A nanobody against a Moraxellaceae sulfurtransferase

Our target is a sulfurtransferase from Moraxellaceae, or possibly one domain of it: MPIEIPTVDSDGHLINHLEWTPEVAHLLAAHDDLVLTEVHLQVLFAMRIFYQRFEHAPATRPLIKFLLQSIGPEMTNAHLMALFNTGLVARTLARLSGLPKPANCL

Our starting nanobody, numbered sequentially like the target, is: EVQLVESGGGLVQPGGSLRLSCTTSTSILRFFLMGWYRQAPGKQRELVASILRGGLTLYADSMKGRFTISRDNARNTVFLEMNNLTTEDTAVYYCNAMYSGPRGLLYSYWGQGTQVTVSS

Modelled complex:
């Protein structure tokens, strides 16, 4: 069954975060030429768990702290930059996990 | 060939509980992600709950606190415990499993579904 990407804003963030699924994440990542693996989805799940708890996407420092606690000690900023091929970890992870932009993403 | 078999659906009164099971035909450890989706008549299929191989779980907001996903690796089974059911939970519930194939491509398998009906 083909899956269509739900509506996104001009920056590529889902308008309705409730429409996110792992398959939607795969389609969003394809726009960055990124093929998601198990490790990627672990990170994106943790992002959504954060959002469900705190009702906003995390900025970099709380994001790293949360990932270290949720996944493991390898979740450093440098590791995430390499894993997601981005210099804007908090913004990229929010977009791929179907969340709005982090509040401090300036 | 991978097969997912759901069971445990049925008719239940509002406020009742059900436990759904999804058994895989191969080792459940081959799937890094398993989950439950549901589809009510005339609605799109929606995520209910997911669980990663490492145990991290994710629930849809509307199921918060009422549903619990878990897995039993020795029995190759993932469960969905549904409590405090309402008529809005009436749907076909589908088991989904994902694994990473060659070149990192993600493959998805679906069960045929089990009906849950919440009615007086």
């Amino acid at each position: 069954m083909p899956i269509e990407i739900p509506t996104v804003d001009s920056d590529g963030h889902l308008i309705n975060h409730l429409e996110w699924t792992p398959e939607v994440a795969h389609l969003l990542a394809a726009h960055d030429d990124l093929v998601l693996t198990e490790v990627h989805l672990q990170v994106l799940f943790a992002m959504r768990i954060f959002y469900q708890r705190f009702e906003h996407a995390p900025a970099t420092r709380p994001l790293i702290k949360f990932l270290l606690q949720s996944i493991g000690p390898e979740m450093t900023n440098a590791h995430l930059m390499a894993l997601f091929n981005t210099g804007l970890v908090a913004r990229t992870l929010a977009r791929l996990s179907g969340l709005p932009k982090p509040a401090n993403c300036l | 060939e991978v097969q997912l078999v759901e069971s445990g659906g049925g008719l239940v009164q509002p406020g009742g509980s059900l436990r759904l099971s999804c058994t895989t035909s191969t080792s459940i450890l081959r799937f890094f992600l398993m989950g439950w989706y549901r589809q009510a008549p005339g609605k799109q299929r929606e995520l209910v709950a997911s669980i990663l191989r490492g145990g991290l779980t994710l629930y849809a907001d509307s199921m918060k606190g009422r549903f619990t996903i878990s897995r039993d690796n020795a029995r190759n089974t993932v469960f969905l415990e549904m409590n405090n059911l309402t008529t809005e939970d009436t749907a076909v519930y589908y088991c989904n499993a994902m694994y990473s194939g060659p070149r990192g491509l993600l493959y998805s398998y679906w069960g045929q579904g089990t009906q849950v009906t919440v009615s007086s």

Every structure and every rise or fall in binding here comes from computation, and none has been checked by experiment.

Our first candidate swaps L to Y at position 33, in CDR1, and S to A at position 50, in CDR2. Both old residues touch target F45, and L33 also meets P22. The result is a far poorer predicted binder, with no reliable placement on the target, so we cannot tell which swap is responsible. The starting design remains the parent sequence.

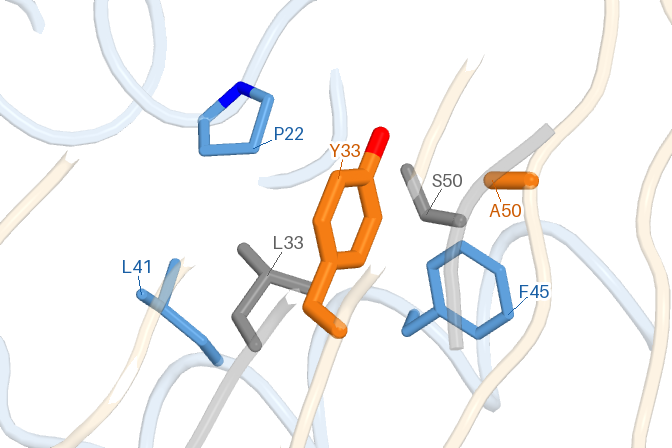
L to Y at 33 and S to A at 50 appear with target P22, L41 and F45, with old side chains gray, new ones orange and target residues blue. Each close-up shows one of several predicted models, with close polar atoms joined by dashes; the text goes by what most predictions agree on, which may be fewer bonds.

Next come L to G at position 56, where the CDR2 leucine rests against target I49, and R to S at position 103, a CDR3 residue without a consistent partner. In silico, this candidate underperforms badly, and its binding mode is uncertain. Glycine removes a hydrophobic side chain and loosens the backbone, which may be part of the cost.

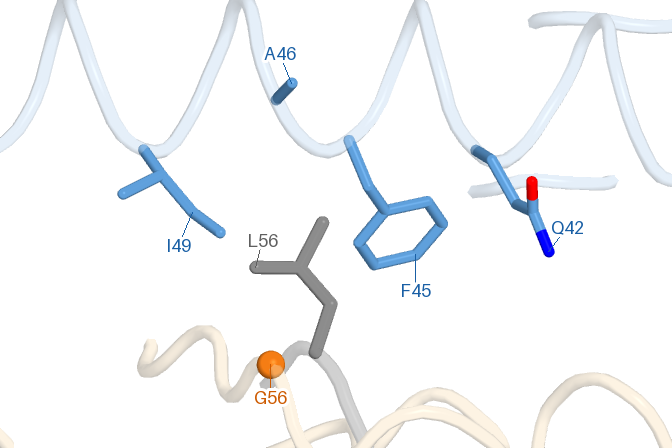
L to G at 56 is shown with target Q42, F45, A46 and I49.

Now take L to Y at position 52, L to G at 58 and R to G at 103. In CDR2, L52 touches target Q42 and F45, while L58 lies along a helix, against F45, R48, I49 and Q52. We get a much poorer predicted binder that cannot be placed with confidence. Stripping away the broad contact at 58 is one plausible cause.

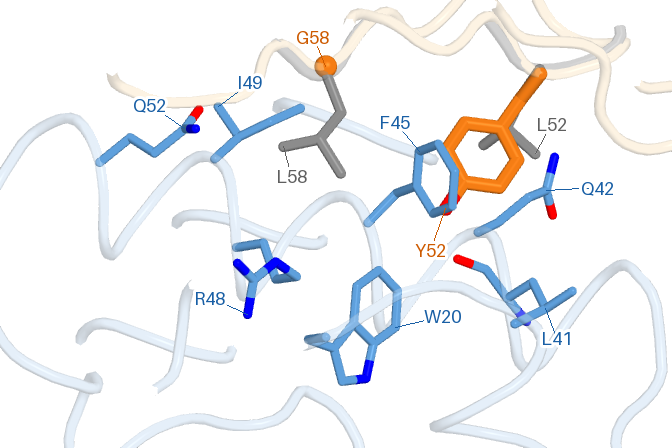
L to Y at 52 and L to G at 58, laid onto the parent's pose, appear with target W20, L41, Q42, F45, R48, I49 and Q52.

The next candidate combines L to Y at position 33 with two CDR3 swaps, Y to L at 107 and S to F at 108. L33 touches target P22 and F45, Y107 has no regular partner, and S108 hydrogen-bonds to target E23. It outperforms the parent sequence by a wide margin in silico, and all three swaps carry forward.

Y33 now reaches target P22, E23, H26 and L41, and hydrogen-bonds to E23, as does the binder's framework Y37. F108 lies against target I3 and E23, while L107 makes no lasting contact. The added aromatic surface probably helps, though no swap can claim the gain alone. Since Y33 works here, our first candidate likely suffered from A50 or from lacking these CDR3 swaps.

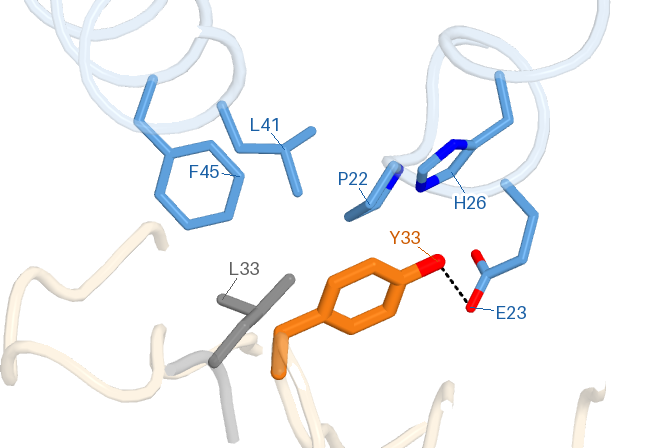
L to Y at 33 is shown with target P22, E23, H26, L41 and F45.

Consider R to K at position 53 with F to S at 108. R53, in CDR2, forms a salt bridge with target E38, and F108 covers I3 and E23. This is a poorer predicted binder. K53 keeps the charge, yet makes only a backbone hydrogen bond with E38. S108 regains its hydrogen bond to target E23 as Y33 loses its own. That bond apparently cannot make up for the missing ring and salt bridge.

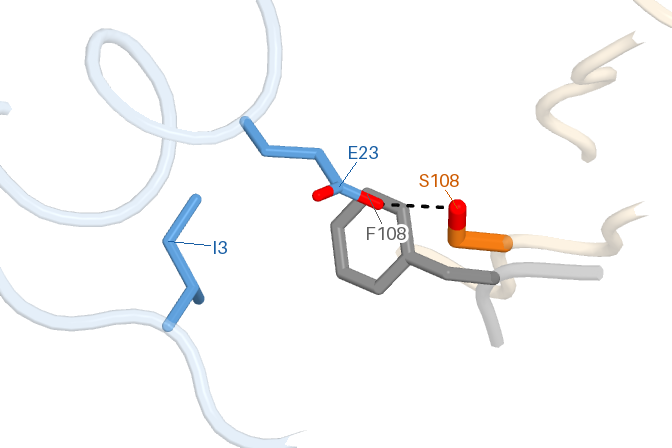
F to S at 108 is shown with target I3 and E23.

We turn to G to N at position 54 and F to Y at 108. The CDR2 glycine makes a backbone hydrogen bond with target E38, and F108 touches I3 and E23. The pair underperforms heavily in silico. Y108 gains a hydrogen bond to target H26 but leaves I3, while N54 loses hold of E38 and Y33 lets go of E23. Perhaps this turn needs glycine's backbone freedom.

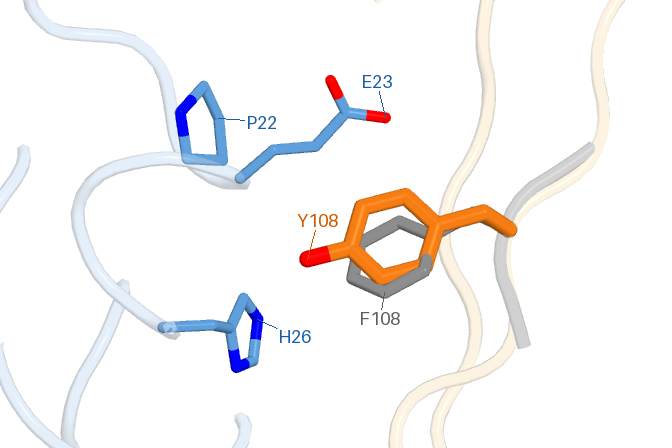
F to Y at 108, with the old binder laid onto the new pose, appears with target P22, E23 and H26.

Here we swap Y to I at position 33, Y to F at 99 and F to S at 108. Y33 and F108 both engage target E23 and its surroundings, whereas Y99, in CDR3, has no stable contact. The candidate is a far poorer predicted binder, with no trustworthy pose. Removing both rings around E23 probably takes away too much contact surface.

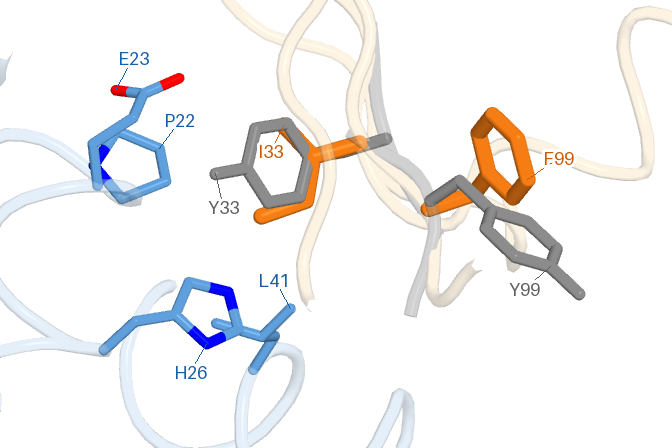
Y to I at 33 and Y to F at 99, laid onto the parent's pose, appear with target P22, E23, H26 and L41.

Now we try L to Q at position 56 and M to Y at 98. In the parent sequence, L56 touches target Q42 and F45, and M98, in CDR3, touches H26. This candidate outperforms in silico, and becomes the parent sequence with both swaps.

The pose shifts. Y98 spreads across target P22, H26 and L41 and hydrogen-bonds to H26, while Q56 keeps contact with F45. Binder Y33 trades E23 for F45, and F32 picks up E38 and Q42. Tyrosine offers both a flat surface and a polar tip, which seems to suit this mixed patch, though Q56 may contribute too.

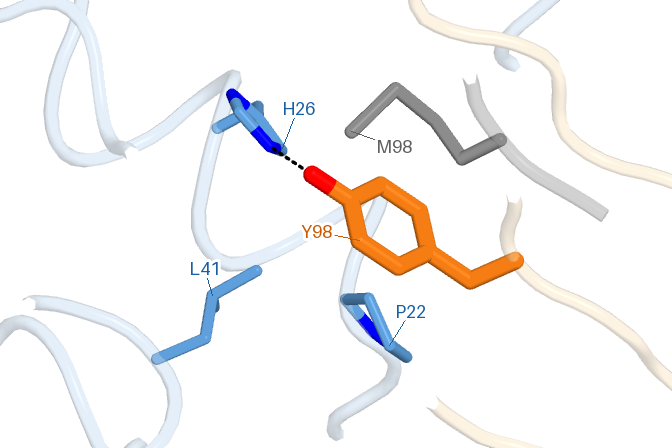
M to Y at 98 is shown with target P22, H26 and L41.

Next we swap S to L at position 50, where serine only grazes target F45, and R to P at 53, where arginine pairs with E38. Out comes a much poorer predicted binder, without a dependable pose. Proline cannot form the salt bridge and may distort CDR2, and leucine may crowd a small space.

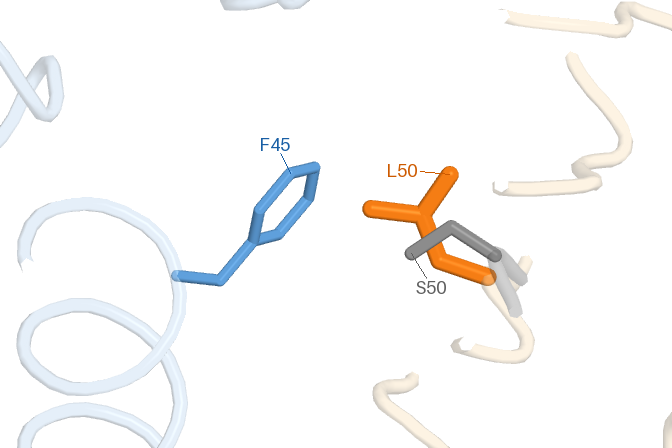
S to L at 50 is shown with target F45.

What about L to A at position 52 and L to P at 106? The first leucine meets target F45, and the second, in CDR3, meets H26. The candidate underperforms sharply in silico. Both new residues keep those partners, but the pose moves and Y98 no longer nestles against target H26. Smaller side chains and a stiffer loop may support the interface less well.

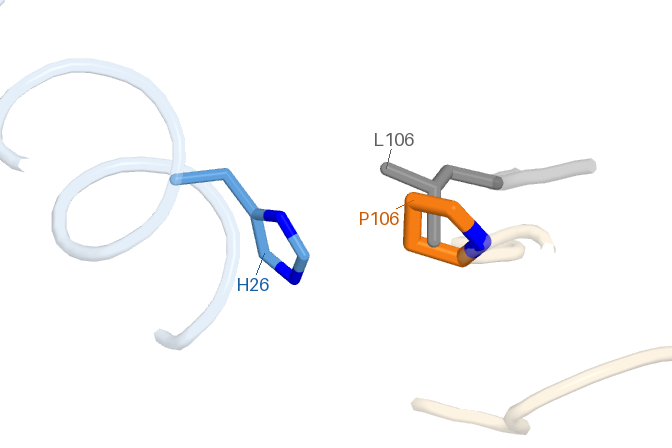
L to P at 106 is shown with target H26.

We also try L to Y at position 58 and L to F at 106. L58 spans target F45, R48, I49 and Q52, and L106 touches H26. Together they give a far poorer predicted binder. F106 stays on H26, and Y58 gains a hydrogen bond to target H17 but gives up F45. The binder's framework E46 also loses target N16 and L18, so the larger rings may disturb the fit beyond their own sites.

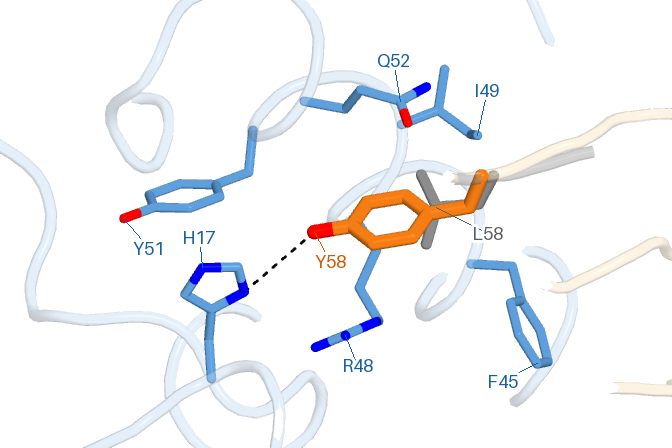
L to Y at 58 is shown with target H17, F45, R48, I49, Y51 and Q52.

The following candidate has Y to R at position 33 and L to F at 58. Both old residues touch target F45, with Y33 also on P22 and L58 running along the helix. In silico, it underperforms by a lot. R33 forms a salt bridge with target E23, but the nanobody docks differently, putting F58 against I3, E23, H26 and L27. The new charge pair seems a poor exchange for the original fit.

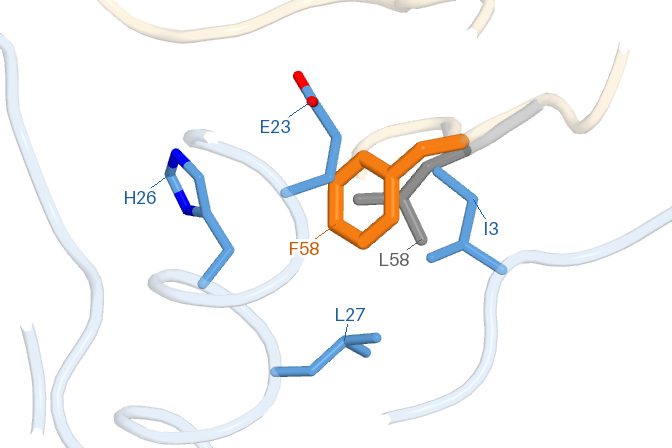
L to F at 58, with the old binder laid onto the new pose, appears with target I3, E23, H26 and L27.

Take L to F at position 58, Y to Q at 59 and F to I at 108. L58 lines the same helix, Y59 in CDR2 makes a backbone hydrogen bond with target Q52, and F108 now touches E23 and H26. This is a much poorer predicted binder, and its placement is unresolved. A ring at 58 is again a suspect, as is losing the ring at 108.

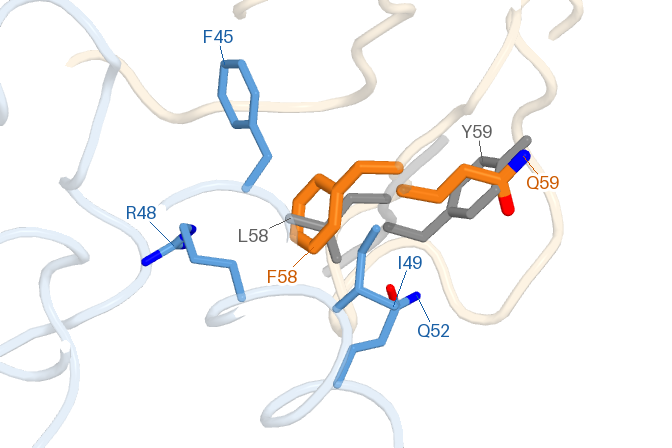
L to F at 58 and Y to Q at 59 are shown with target F45, R48, I49 and Q52.

Now come R to T at position 53, which holds the salt bridge to target E38, and Y to F at 59, which holds the backbone bond to Q52. The candidate underperforms markedly in silico. F59 preserves its bond, but T53 has no steady partner. That points toward the lost salt bridge, since threonine is short and uncharged.

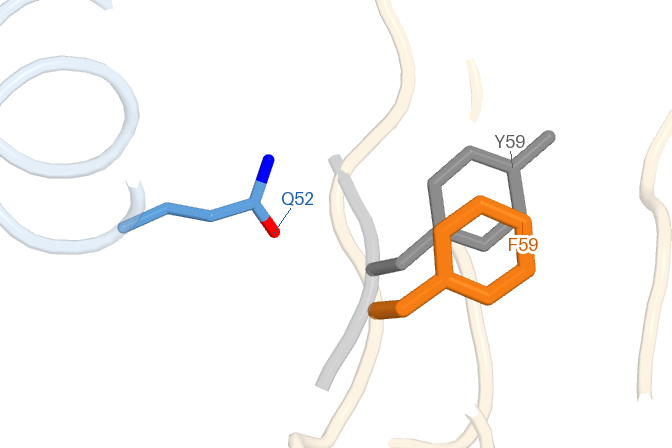
Y to F at 59 is shown with target Q52.

We next swap F to M at position 32 and L to T at 58. F32, in CDR1, touches target E38, L41 and Q42, and L58 covers F45, R48, I49 and Q52. The candidate performs about equally in silico, and we keep the parent sequence. M32 reaches E38, L41 and F45, while T58 retains only I49 and Q52. A compact side chain seems tolerable at 58, unless methionine is offsetting a loss.

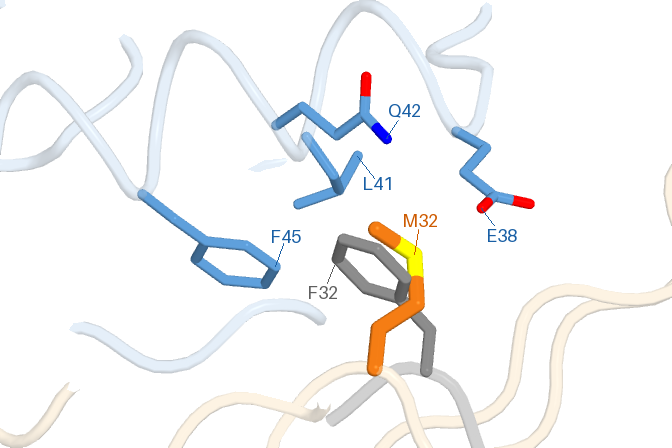
F to M at 32 is shown with target E38, L41, Q42 and F45.

Consider Y to L at position 33, Q to V at 56 and L to W at 58. All three old residues touch target F45. The outcome is a far poorer predicted binder, for which no convincing pose emerges. Tryptophan may be too bulky at 58, although the other swaps alter the same patch.

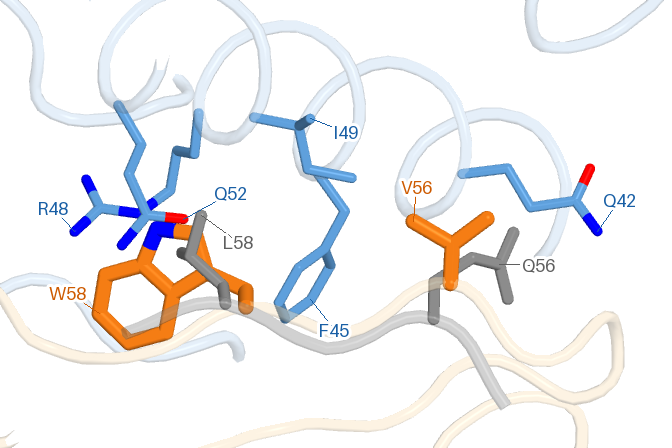
L to W at 58 and Q to V at 56 are shown with target Q42, F45, R48, I49 and Q52.

Then we have R to Q at position 53 and S to L at 100, in CDR3. Both old residues meet target E38, the arginine through its salt bridge. This candidate underperforms severely in silico. Q53 scarcely reaches E38, while L100 lies against T37 and E38. Replacing a charge pair with a hydrophobic neighbor probably serves this acidic residue poorly.

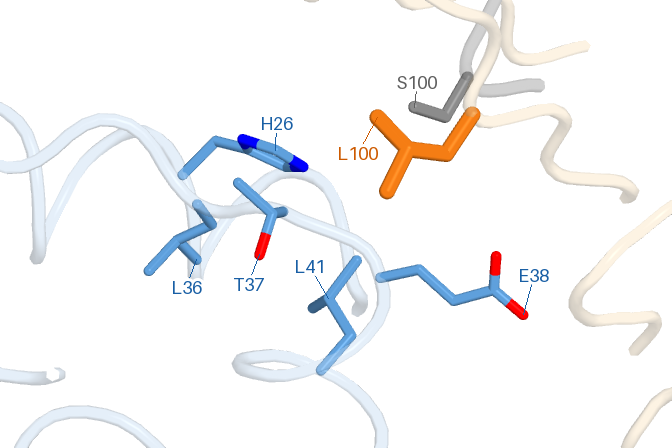
S to L at 100 is shown with target H26, L36, T37, E38 and L41.

The best design overall is a far better predicted binder than the start, with a confidently modelled interface. It carries Y33, Q56, Y98, L107 and F108: EVQLVESGGGLVQPGGSLRLSCTTSTSILRFFYMGWYRQAPGKQRELVASILRGGQTLYADSMKGRFTISRDNARNTVFLEMNNLTTEDTAVYYCNAYYSGPRGLLLFYWGQGTQVTVSS

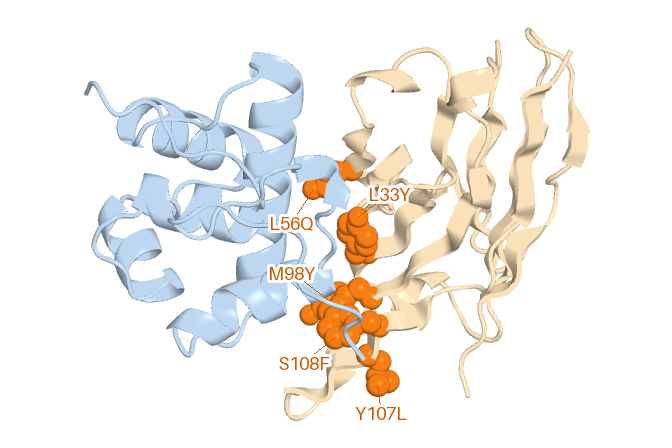
The whole final complex is shown, target pale blue and binder pale orange, with side chains that differ from the start as orange spheres.

So what does this target want? The predictions favor aromatic side chains at binder positions 33, 98 and 108, over the helical surface formed by target P22, E23, H26 and L41. They favor arginine at 53, paired with target E38, with glycine beside it and F or perhaps M at 32. Around target F45 and I49, they favor leucine at 52, a small serine at 50, and a compact residue at 58, L or possibly T, while glutamine is accepted at 56. Leucine at 106 meets target H26, and framework residues 37, 44, 46, 47, 60 and 110 extend the interface along target N16 to T21.

The predictions argue against losing R53, putting a ring or glycine at 58, introducing proline at 53 or 106, and trading a close fit for one new hydrogen bond or salt bridge. Because every candidate combines swaps, each of these preferences remains an inference.